The target is a UPF0236 family transposase-like protein from Eubacteriales, and the sequence modelled here may be only one domain of it. The binder is a nanobody of 119 residues. Both chains are numbered sequentially from their first residue, so binder positions do not follow an antibody numbering scheme.

Target sequence: MMKTMIAENGVTFKELEKNIFAWICQIGQNFTKEFLERYDQMLMKQRDKSYYRHKGLRQTTIKTVYGEVTYLRAVYEATNEDGTKRFVYLLDEMLELDNVGLISTNMAELLVSGITEMSYRECAAKVSQMTGQTI

Starting binder sequence: QVQLVESGGGLVQAGGSLRLSCAASGSTFRPSSMGWYRQAPGKQRELVATIYLRDRTKYADSVKGRFTISRDNAKNTVYLQMNSLKPEDTAVYYCRHAVVTLTEPLDYWGQGTQVTVSS

Folding the sequences together gives this model.
Amino acid sequence: MMKTMIAENGVTFKELEKNIFAWICQIGQNFTKEFLERYDQMLMKQRDKSYYRHKGLRQTTIKTVYGEVTYLRAVYEATNEDGTKRFVYLLDEMLELDNVGLISTNMAELLVSGITEMSYRECAAKVSQMTGQTI
Amino acid sequence: QVQLVESGGGLVQAGGSLRLSCAASGSTFRPSSMGWYRQAPGKQRELVATIYLRDRTKYADSVKGRFTISRDNAKNTVYLQMNSLKPEDTAVYYCRHAVVTLTEPLDYWGQGTQVTVSS
């Protein structure tokens, strides 16, 4: 019986569940990368081209509650009203990914909640344990 | 179906001010930009002002320094404050929302509001 094998080998439902969770997190990471890169391509195609001038692709990484996601997105040059130039990541602005240092809003909320209840070092360790990520 | 409703137009004497508002009703995706266009009788519709993400703005040269575009995300509303109005500002003013989607772009337009500036 499967139950008996688990007990005898030290392989338990705990280990099965751990493996399933890791697999779901990997699916989440893959889906997030595909979504971000696809949405970035749509932003590139549909943007106001007279305002946003494409300047190539740049790689970055965001930390999410289900792991790190590394993706490519476009950088643009735009001209301010005073005539000065600036570089912007339209994807990051549209999805508000850059307002907390490329940490998802849900991950940022976990960090803030932990800080209000315990020391930073204890909080970082607890969040890393919960998400499987090093803070 | 998204509907854009403009308000705040009317008759004003030269040198006066008006504030146009454009409220979106219905379920909408976040627009990548919102703007105001105008069309005078016998002329082509022209850009007046656009507001982009992070409240970055762009104005037509003819209105720079006199008009200010702004927005209130809580009310899903975009505004055009028009100061130092001139007779040549007389036109129908149209609100536009540009929405990026995973398929085709969506442009929403209002029905327009008349602005008339008398000398």

The site on the target combines two helical surfaces with the loops and strands beside them. One helix presents F35, R38, Y39, M42, L43 and Q46 and runs into a polar loop with R47, D48, S50, Y51 and Y52. The other presents E93 and M94, with E96 just beyond. E81 and R86 lie between these regions. Structures and outcomes alike are computed: a model's judgement of the predicted interface, not a laboratory assay, sorts each variant, and whether any of these designs really binds is unknown.

In the starting model, binder CDR3 covers the first helix, with V100 on M42, L43 and Q46, L102 on Y39, and P105 on Q46. CDR2 reaches the polar loop through Y52 and K58 and the acidic E93 through R54 and R56. CDR1 contributes R30, near M94 and E96. This design is the first incumbent.

The first variant carries R56H, in CDR2. Taken on its own, R56H appears to disfavor binding in the prediction, and the incumbent stays. R56 forms a salt bridge with target E93, although it also sits close to the like-charged R86. H56 turns instead to D48, with a hydrogen bond, and touches Y51. Binder Y52 meanwhile loses its own hydrogen bond to D48 and its contacts with Y51 and Y52 of the target. A plausible reason is that the new polar contact does not repay the lost charge pair.

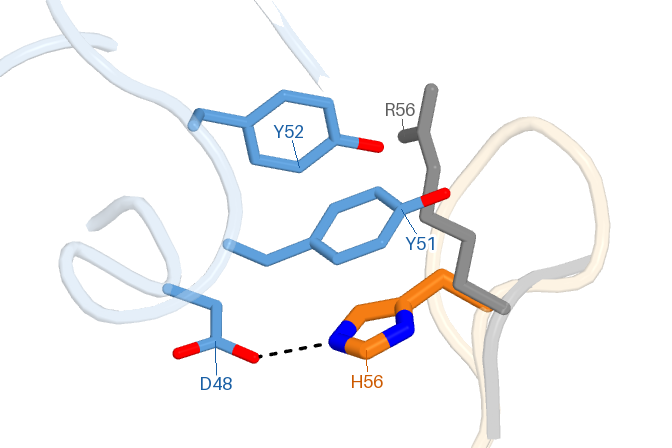
Close-up of R56H, with the old side chain in gray, the new one in orange and target residues D48, Y51 and Y52 in blue. Dashes in these pictures mark polar contacts in a single prediction; the text counts only contacts that most of the models share.

The next variant joins Y52H in CDR2 to T101R in CDR3. Entry for Y52H/T101R: the predicted outcome is a loss of affinity, and the incumbent stays. Y52 hydrogen-bonds to target D48 and lies against D48, Y51 and Y52; H52 keeps contact with D48 and Y52 only. At position 101, the backbone hydrogen bond to Q46 disappears, and R101 makes only slight contact with M42. The lost hydrogen bonds may explain the result, but the two substitutions cannot be separated.

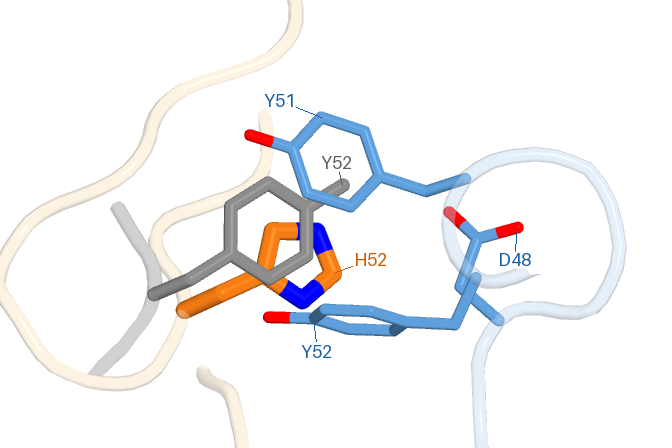
Close-up of Y52H, from the variant Y52H/T101R, beside target residues D48, Y51 and Y52.

At the CDR3 position facing target Q46, the binder is changed by P105T. What follows for binding is a predicted impairment, and the incumbent stays. P105 simply rests against Q46, whereas T105 keeps that contact and adds a hydrogen bond. The local change therefore looks favorable and does not explain the result. The losses lie elsewhere: R30 gives up its hydrogen bond to the backbone of M94, and Y52 gives up D48 altogether. These may outweigh the gain at 105.

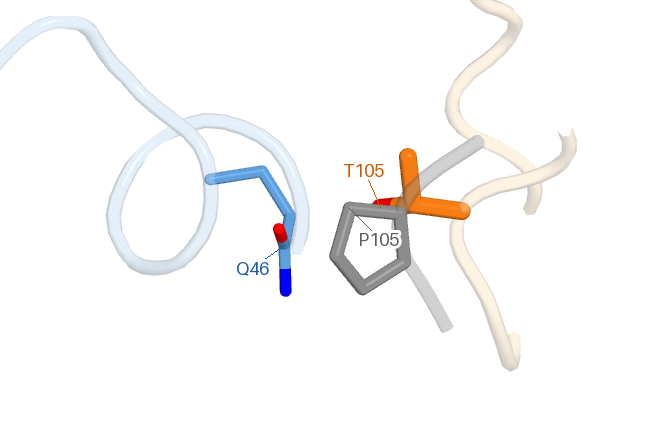
Close-up of P105T beside target residue Q46.

Two neighboring CDR2 arginines are replaced in R54P/R56E. Effect of R54P/R56E on target engagement: greatly reduced relative to the incumbent, by prediction, so the incumbent stays. In the incumbent, R54 pairs with target D98 and touches E93, while R56 pairs with E93. The variant's placement is too uncertain for its new contacts to be read. Removing two positive charges and adding a negative one near acidic residues is a likely source of trouble, though the pair does not show which substitution matters more.

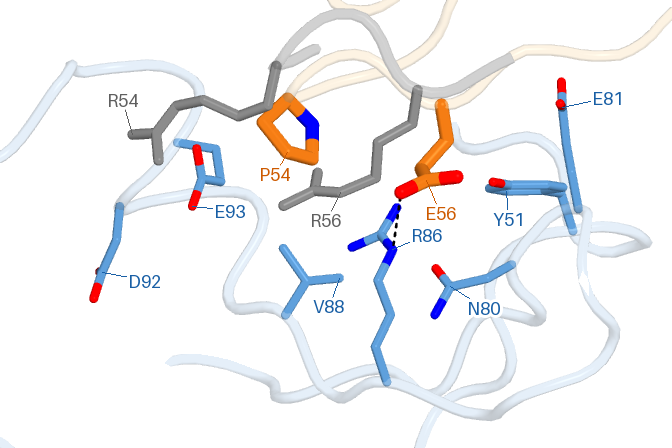
Close-up of R54P/R56E among target residues Y51, N80, E81, R86, V88, D92 and E93.

In CDR3, L102 lies against target Y39, and the substitution is L102Q. Were the binder to take on L102Q, the expected result would be a large loss of binding; the incumbent stays. The model does not settle on a reliable arrangement for the variant, so no replacement contacts can be described. The likely reason is polarity: glutamine puts an amide where leucine offers a purely hydrophobic side chain to an aromatic neighbor.

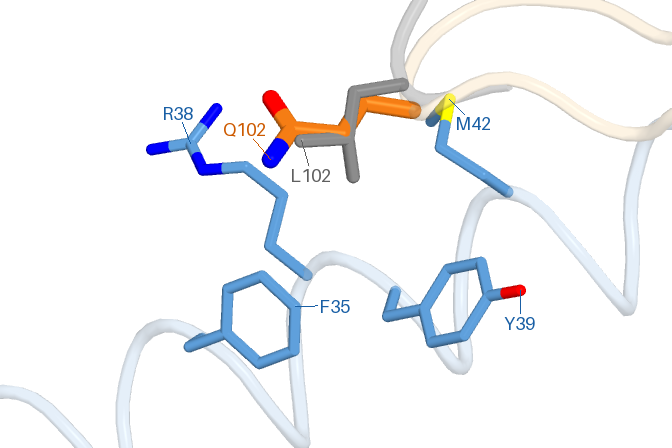
Close-up of L102Q beside target residues F35, R38, Y39 and M42.

In CDR1, the substitution is R30Q. Annotation for the binder: R30Q is predicted to make it bind the target no differently, and the incumbent stays. R30 hydrogen-bonds to the backbone of target M94, touches the M94 side chain and forms a salt bridge with E96. Q30 retains only the contact with M94, while L102 gains one with R38. The charge pair with E96 may therefore contribute little to the predicted interface.

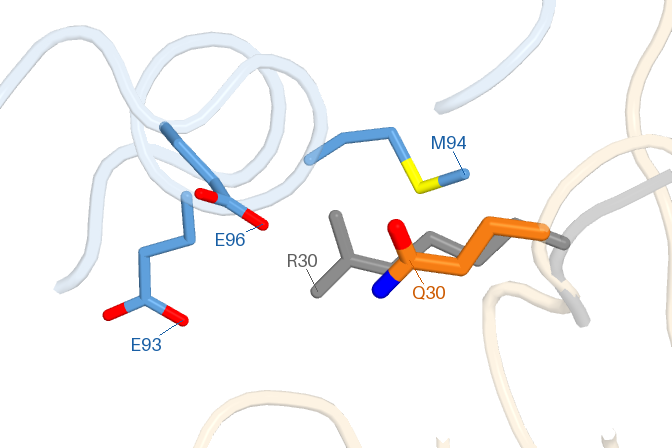
Close-up of R30Q beside target residues E93, M94 and E96.

Two CDR3 positions change together in L102G/P105V. Taken together, L102G/P105V appears to disfavor binding strongly in the model, and the incumbent stays. Before the change, L102 meets target Y39 and P105 meets Q46. Afterwards the predicted placement is too unsure to interpret. Glycine removes the whole hydrophobic side chain at 102, which is a reasonable suspect given the similar fate of L102Q, but the contribution of P105V is not isolated.

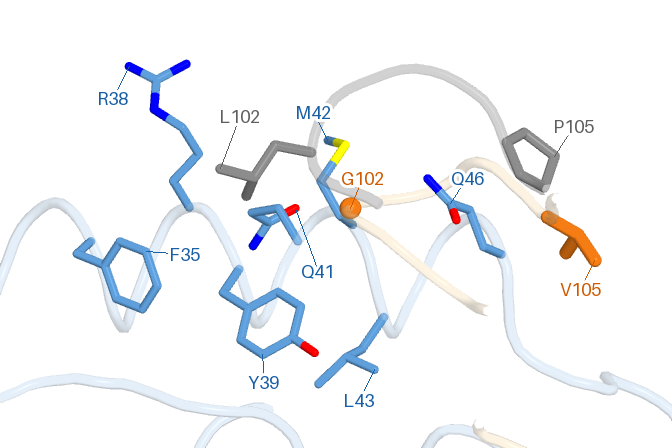
Close-up of L102G/P105V among target residues F35, R38, Y39, Q41, M42, L43 and Q46.

The next variant pairs S32L in CDR1 with R56H in CDR2. Entry for S32L/R56H: the predicted outcome is a gain of affinity, and this variant becomes the incumbent. S32 has little contact with the target, whereas L32 lies against Q46 and M94. H56 again exchanges the salt bridge with E93 for contacts with D48 and Y51, and nearby F29 now reaches F35. Since R56H alone fares worse than the same parent, the improvement depends on S32L in this pairing, probably because leucine adds hydrophobic contact.

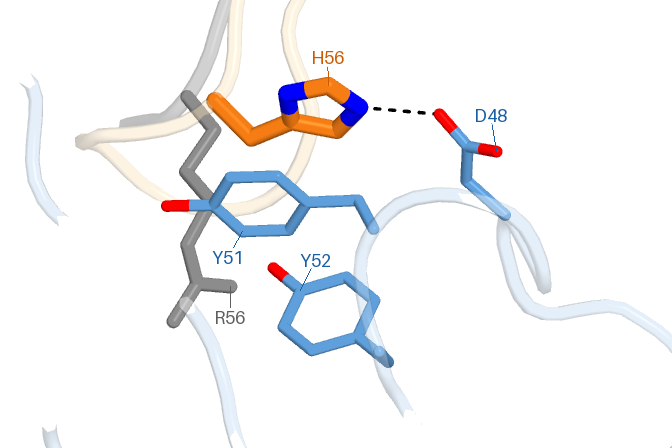
Close-up of R56H, from the variant S32L/R56H, beside target residues D48, Y51 and Y52.

With those two substitutions in place, the binder is changed by R30T/L32R, both in CDR1. What follows for binding is no net effect in the prediction, and the incumbent stays. T30 keeps contact with M94 but loses the salt bridge to E96. R32 leaves M94, touches Q46 and R47, and hydrogen-bonds to the backbone of Q46. The whole pose shifts: Y52 recovers its contacts with the polar loop, while F29 loses F35 and Y39. Gains and losses may roughly cancel, and the pair cannot be divided.

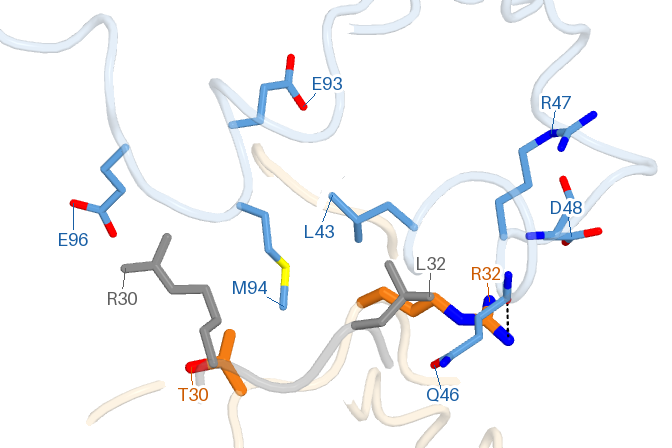
Close-up of R30T/L32R among target residues L43, Q46, R47, D48, E93, M94 and E96.

One CDR1 and one CDR3 position change in L32V/P105F. Effect of L32V/P105F on target engagement: reduced relative to the incumbent, by prediction, so the incumbent stays. L32 spans Q46 and M94, but V32 touches only M94. F105 still meets Q46, as P105 does, and the backbone of V100 gains a hydrogen bond to Y39. The shorter reach of valine may contribute, though the larger ring at 105 is an equally open possibility.

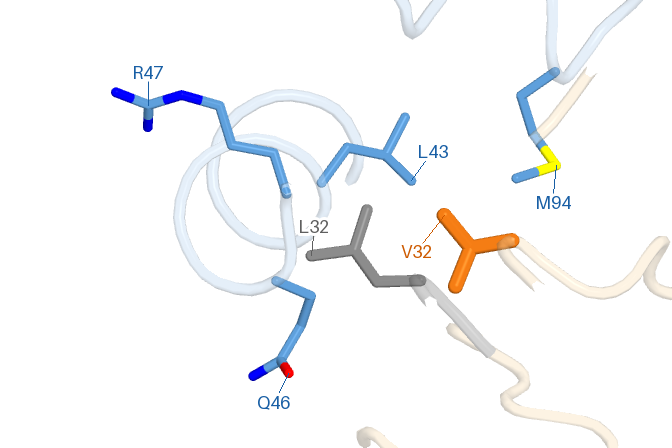
Close-up of L32V, from the variant L32V/P105F, beside target residues L43, Q46, R47 and M94.

Also in CDR1, the substitution is F29T. Were the binder to take on F29T, the expected result would be an improvement in binding, and the variant becomes the incumbent. This is not obvious from the position itself: F29 lies against target F35 and Y39, while T29 makes no steady contact. Around it, L32 moves from Q46 and M94 to L43 and R47, and Y52 regains its hydrogen bond to D48 as H56 loses its own. A smaller residue at 29 may let its neighbors settle better, but the contacts do not prove it.

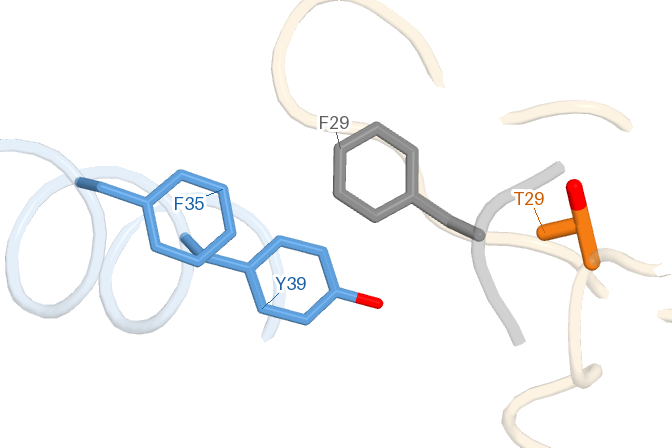
Close-up of F29T beside target residues F35 and Y39.

In CDR2, facing the polar loop, the substitution is K58R. Annotation for the binder: K58R is predicted to make it bind the target better, and the variant becomes the incumbent. K58 has a single hydrogen bond to S50. R58 keeps it, adds another to the backbone of S50, and lies against S50 and Y51. Arginine retains the positive charge while offering more hydrogen-bonding capacity, which probably suits this loop. Q46 also gains contacts from L32, A98 and the backbone of V99.

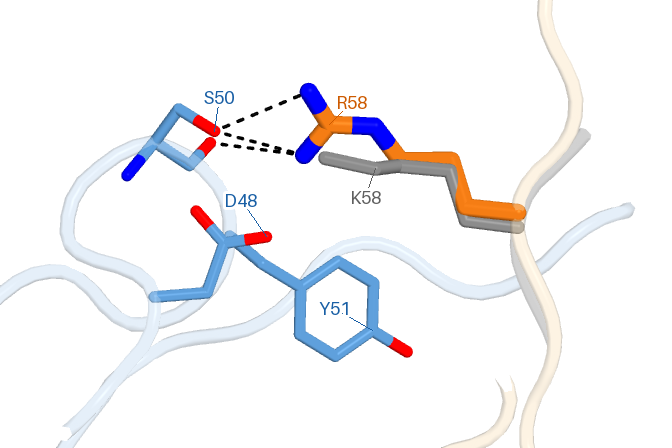
Close-up of K58R beside target residues D48, S50 and Y51.

Position 102 is revisited with L102F. Taken on its own, L102F appears to be binding-neutral in the prediction, and the incumbent stays. In the current pose L102 lies against target F35, and F102 does the same. Both side chains are hydrophobic, which may be what this position mainly requires; the aromatic ring brings no predicted advantage.

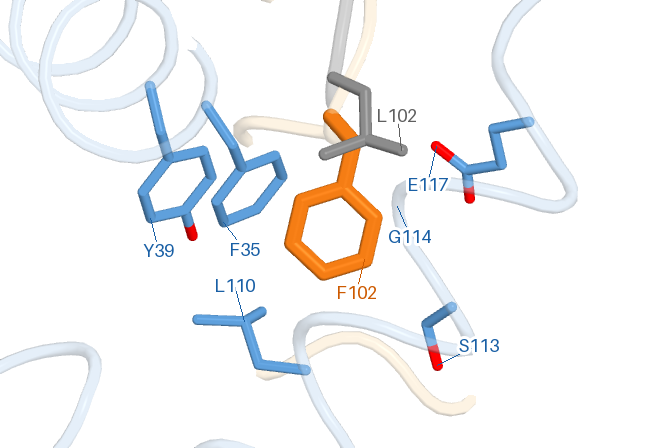
Close-up of L102F among target residues F35, Y39, L110, S113, G114 and E117.

Position 52 is revisited with Y52I. Entry for Y52I: the predicted outcome is a large loss of affinity, and the incumbent stays. Y52 hydrogen-bonds to D48 and lies against D48, Y51 and Y52 of the target. I52 keeps the two tyrosines but loses D48 entirely. T57 also loses its hydrogen bond to E81, and R58 its bond to the backbone of S50. Isoleucine has no side-chain hydrogen-bonding group, which probably accounts for part of the loss.

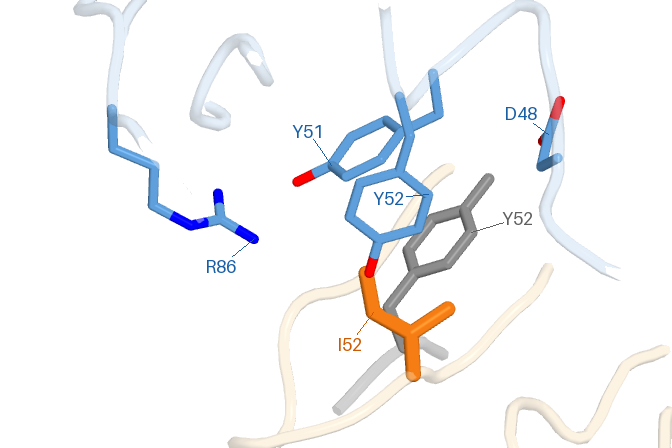
Close-up of Y52I beside target residues D48, Y51, Y52 and R86.

At the edge of CDR2, the binder is changed by Y59R. What follows for binding is no net effect in the prediction, and the incumbent stays. Y59 has only marginal contact with target E81, whereas R59 forms a salt bridge with it. In the same model R58 loses its hydrogen bond to the backbone of S50, which may offset the new charge pair.

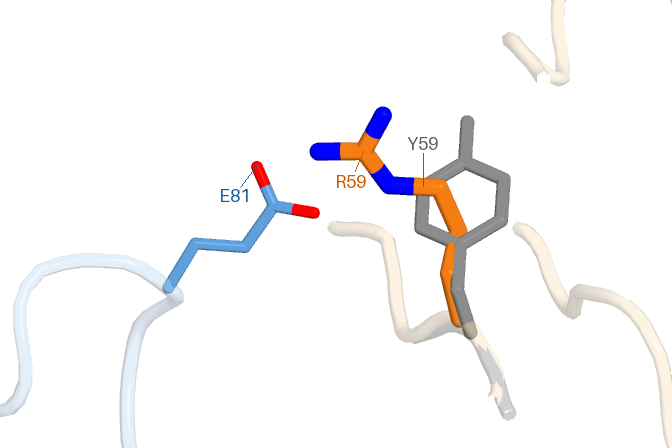
Close-up of Y59R beside target residue E81.

In CDR1, the substitution is P31S. Effect of P31S on target engagement: comparable to the incumbent, by prediction, so the incumbent stays. Proline and serine alike make only faint contact with M94, and L32 gains a contact with that same residue. A position so lightly engaged probably has little influence on the interface.

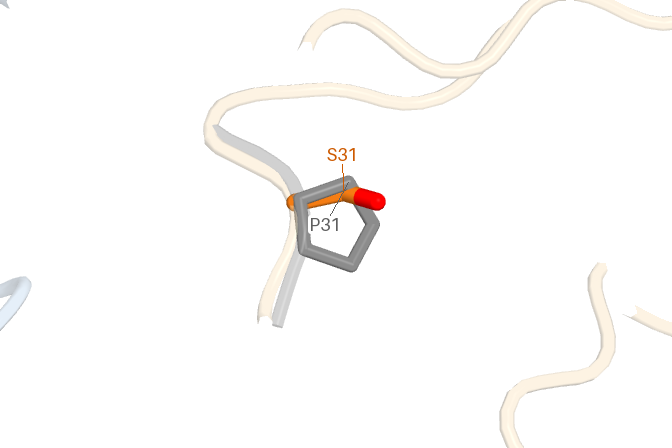
Close-up of P31S, with no target residue near enough to be drawn.

At the base of CDR3, the substitution is A98L. Were the binder to take on A98L, the expected result would be no change in binding, and the incumbent stays. A98 rests against Q46, while the bulkier L98 hardly meets it. The backbone of V99 loses its hydrogen bond to Q46, but that of V100 gains one to Y39, and L32 exchanges Q46 and R47 for M94. The interface seems to rearrange without net benefit.

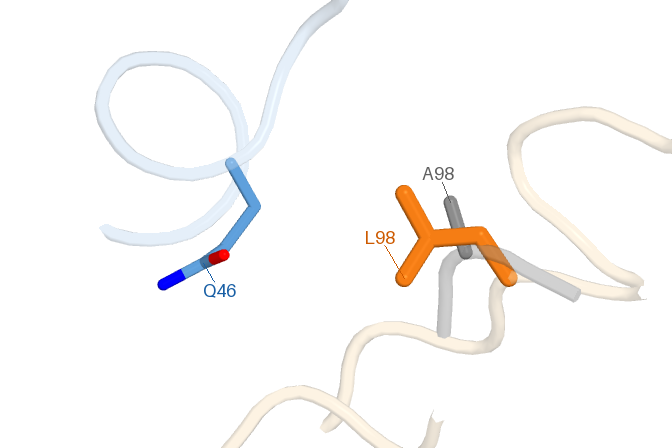
Close-up of A98L beside target residue Q46.

The last incumbent, carrying F29T, S32L, R56H and K58R, is the best design overall, and is predicted to be far better than the start.

Final binder sequence: QVQLVESGGGLVQAGGSLRLSCAASGSTTRPLSMGWYRQAPGKQRELVATIYLRDHTRYADSVKGRFTISRDNAKNTVYLQMNSLKPEDTAVYYCRHAVVTLTEPLDYWGQGTQVTVSS

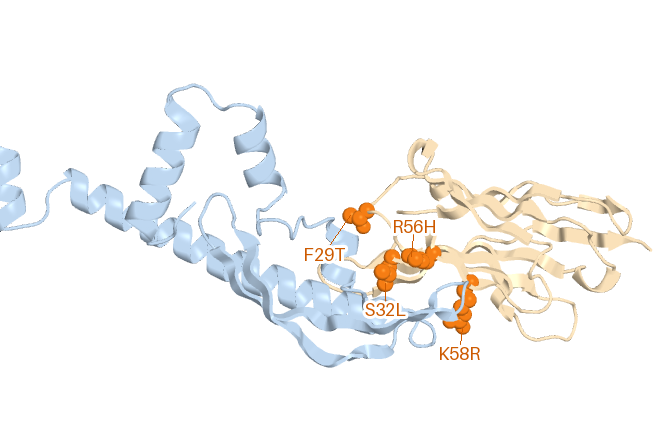
The whole final complex, with the target in pale blue, the binder in pale orange and the side chains that differ from the start as orange spheres.

What the predictions favor for this target is a hydrophobic CDR3 over the first helix and a polar, hydrogen-bonding CDR2 over the adjoining loop. Position 102 needs a hydrophobic side chain near F35 and Y39: leucine and phenylalanine serve equally, glutamine is strongly disfavored, and glycine fares as badly, though only alongside P105V. Position 52 favors tyrosine, which combines aromatic contact with a hydrogen bond to D48. Isoleucine is a poor substitute, and histidine is doubtful because it is tried only with T101R. Position 58 favors arginine over lysine, facing S50 and Y51.

In CDR1, leucine at 32 is favored over serine when H56 is present. Valine there is less certain, being tested only with P105F, and arginine is tolerated together with R30T. Threonine at 29 is preferred to phenylalanine, although its direct contacts do not say why. Position 56 depends on its surroundings: histidine is unfavorable in the starting design yet belongs to the best one, where it meets R86, and glutamate is suspect but tested only beside R54P. Proline at 105 is best left alone, since threonine is worse despite an added hydrogen bond, and valine and phenylalanine appear only in losing pairs. The substitutions tried singly at 30, 31, 59 and 98 change little, so an extra salt bridge at the rim, such as R59 with E81, is no assurance of a better predicted interface.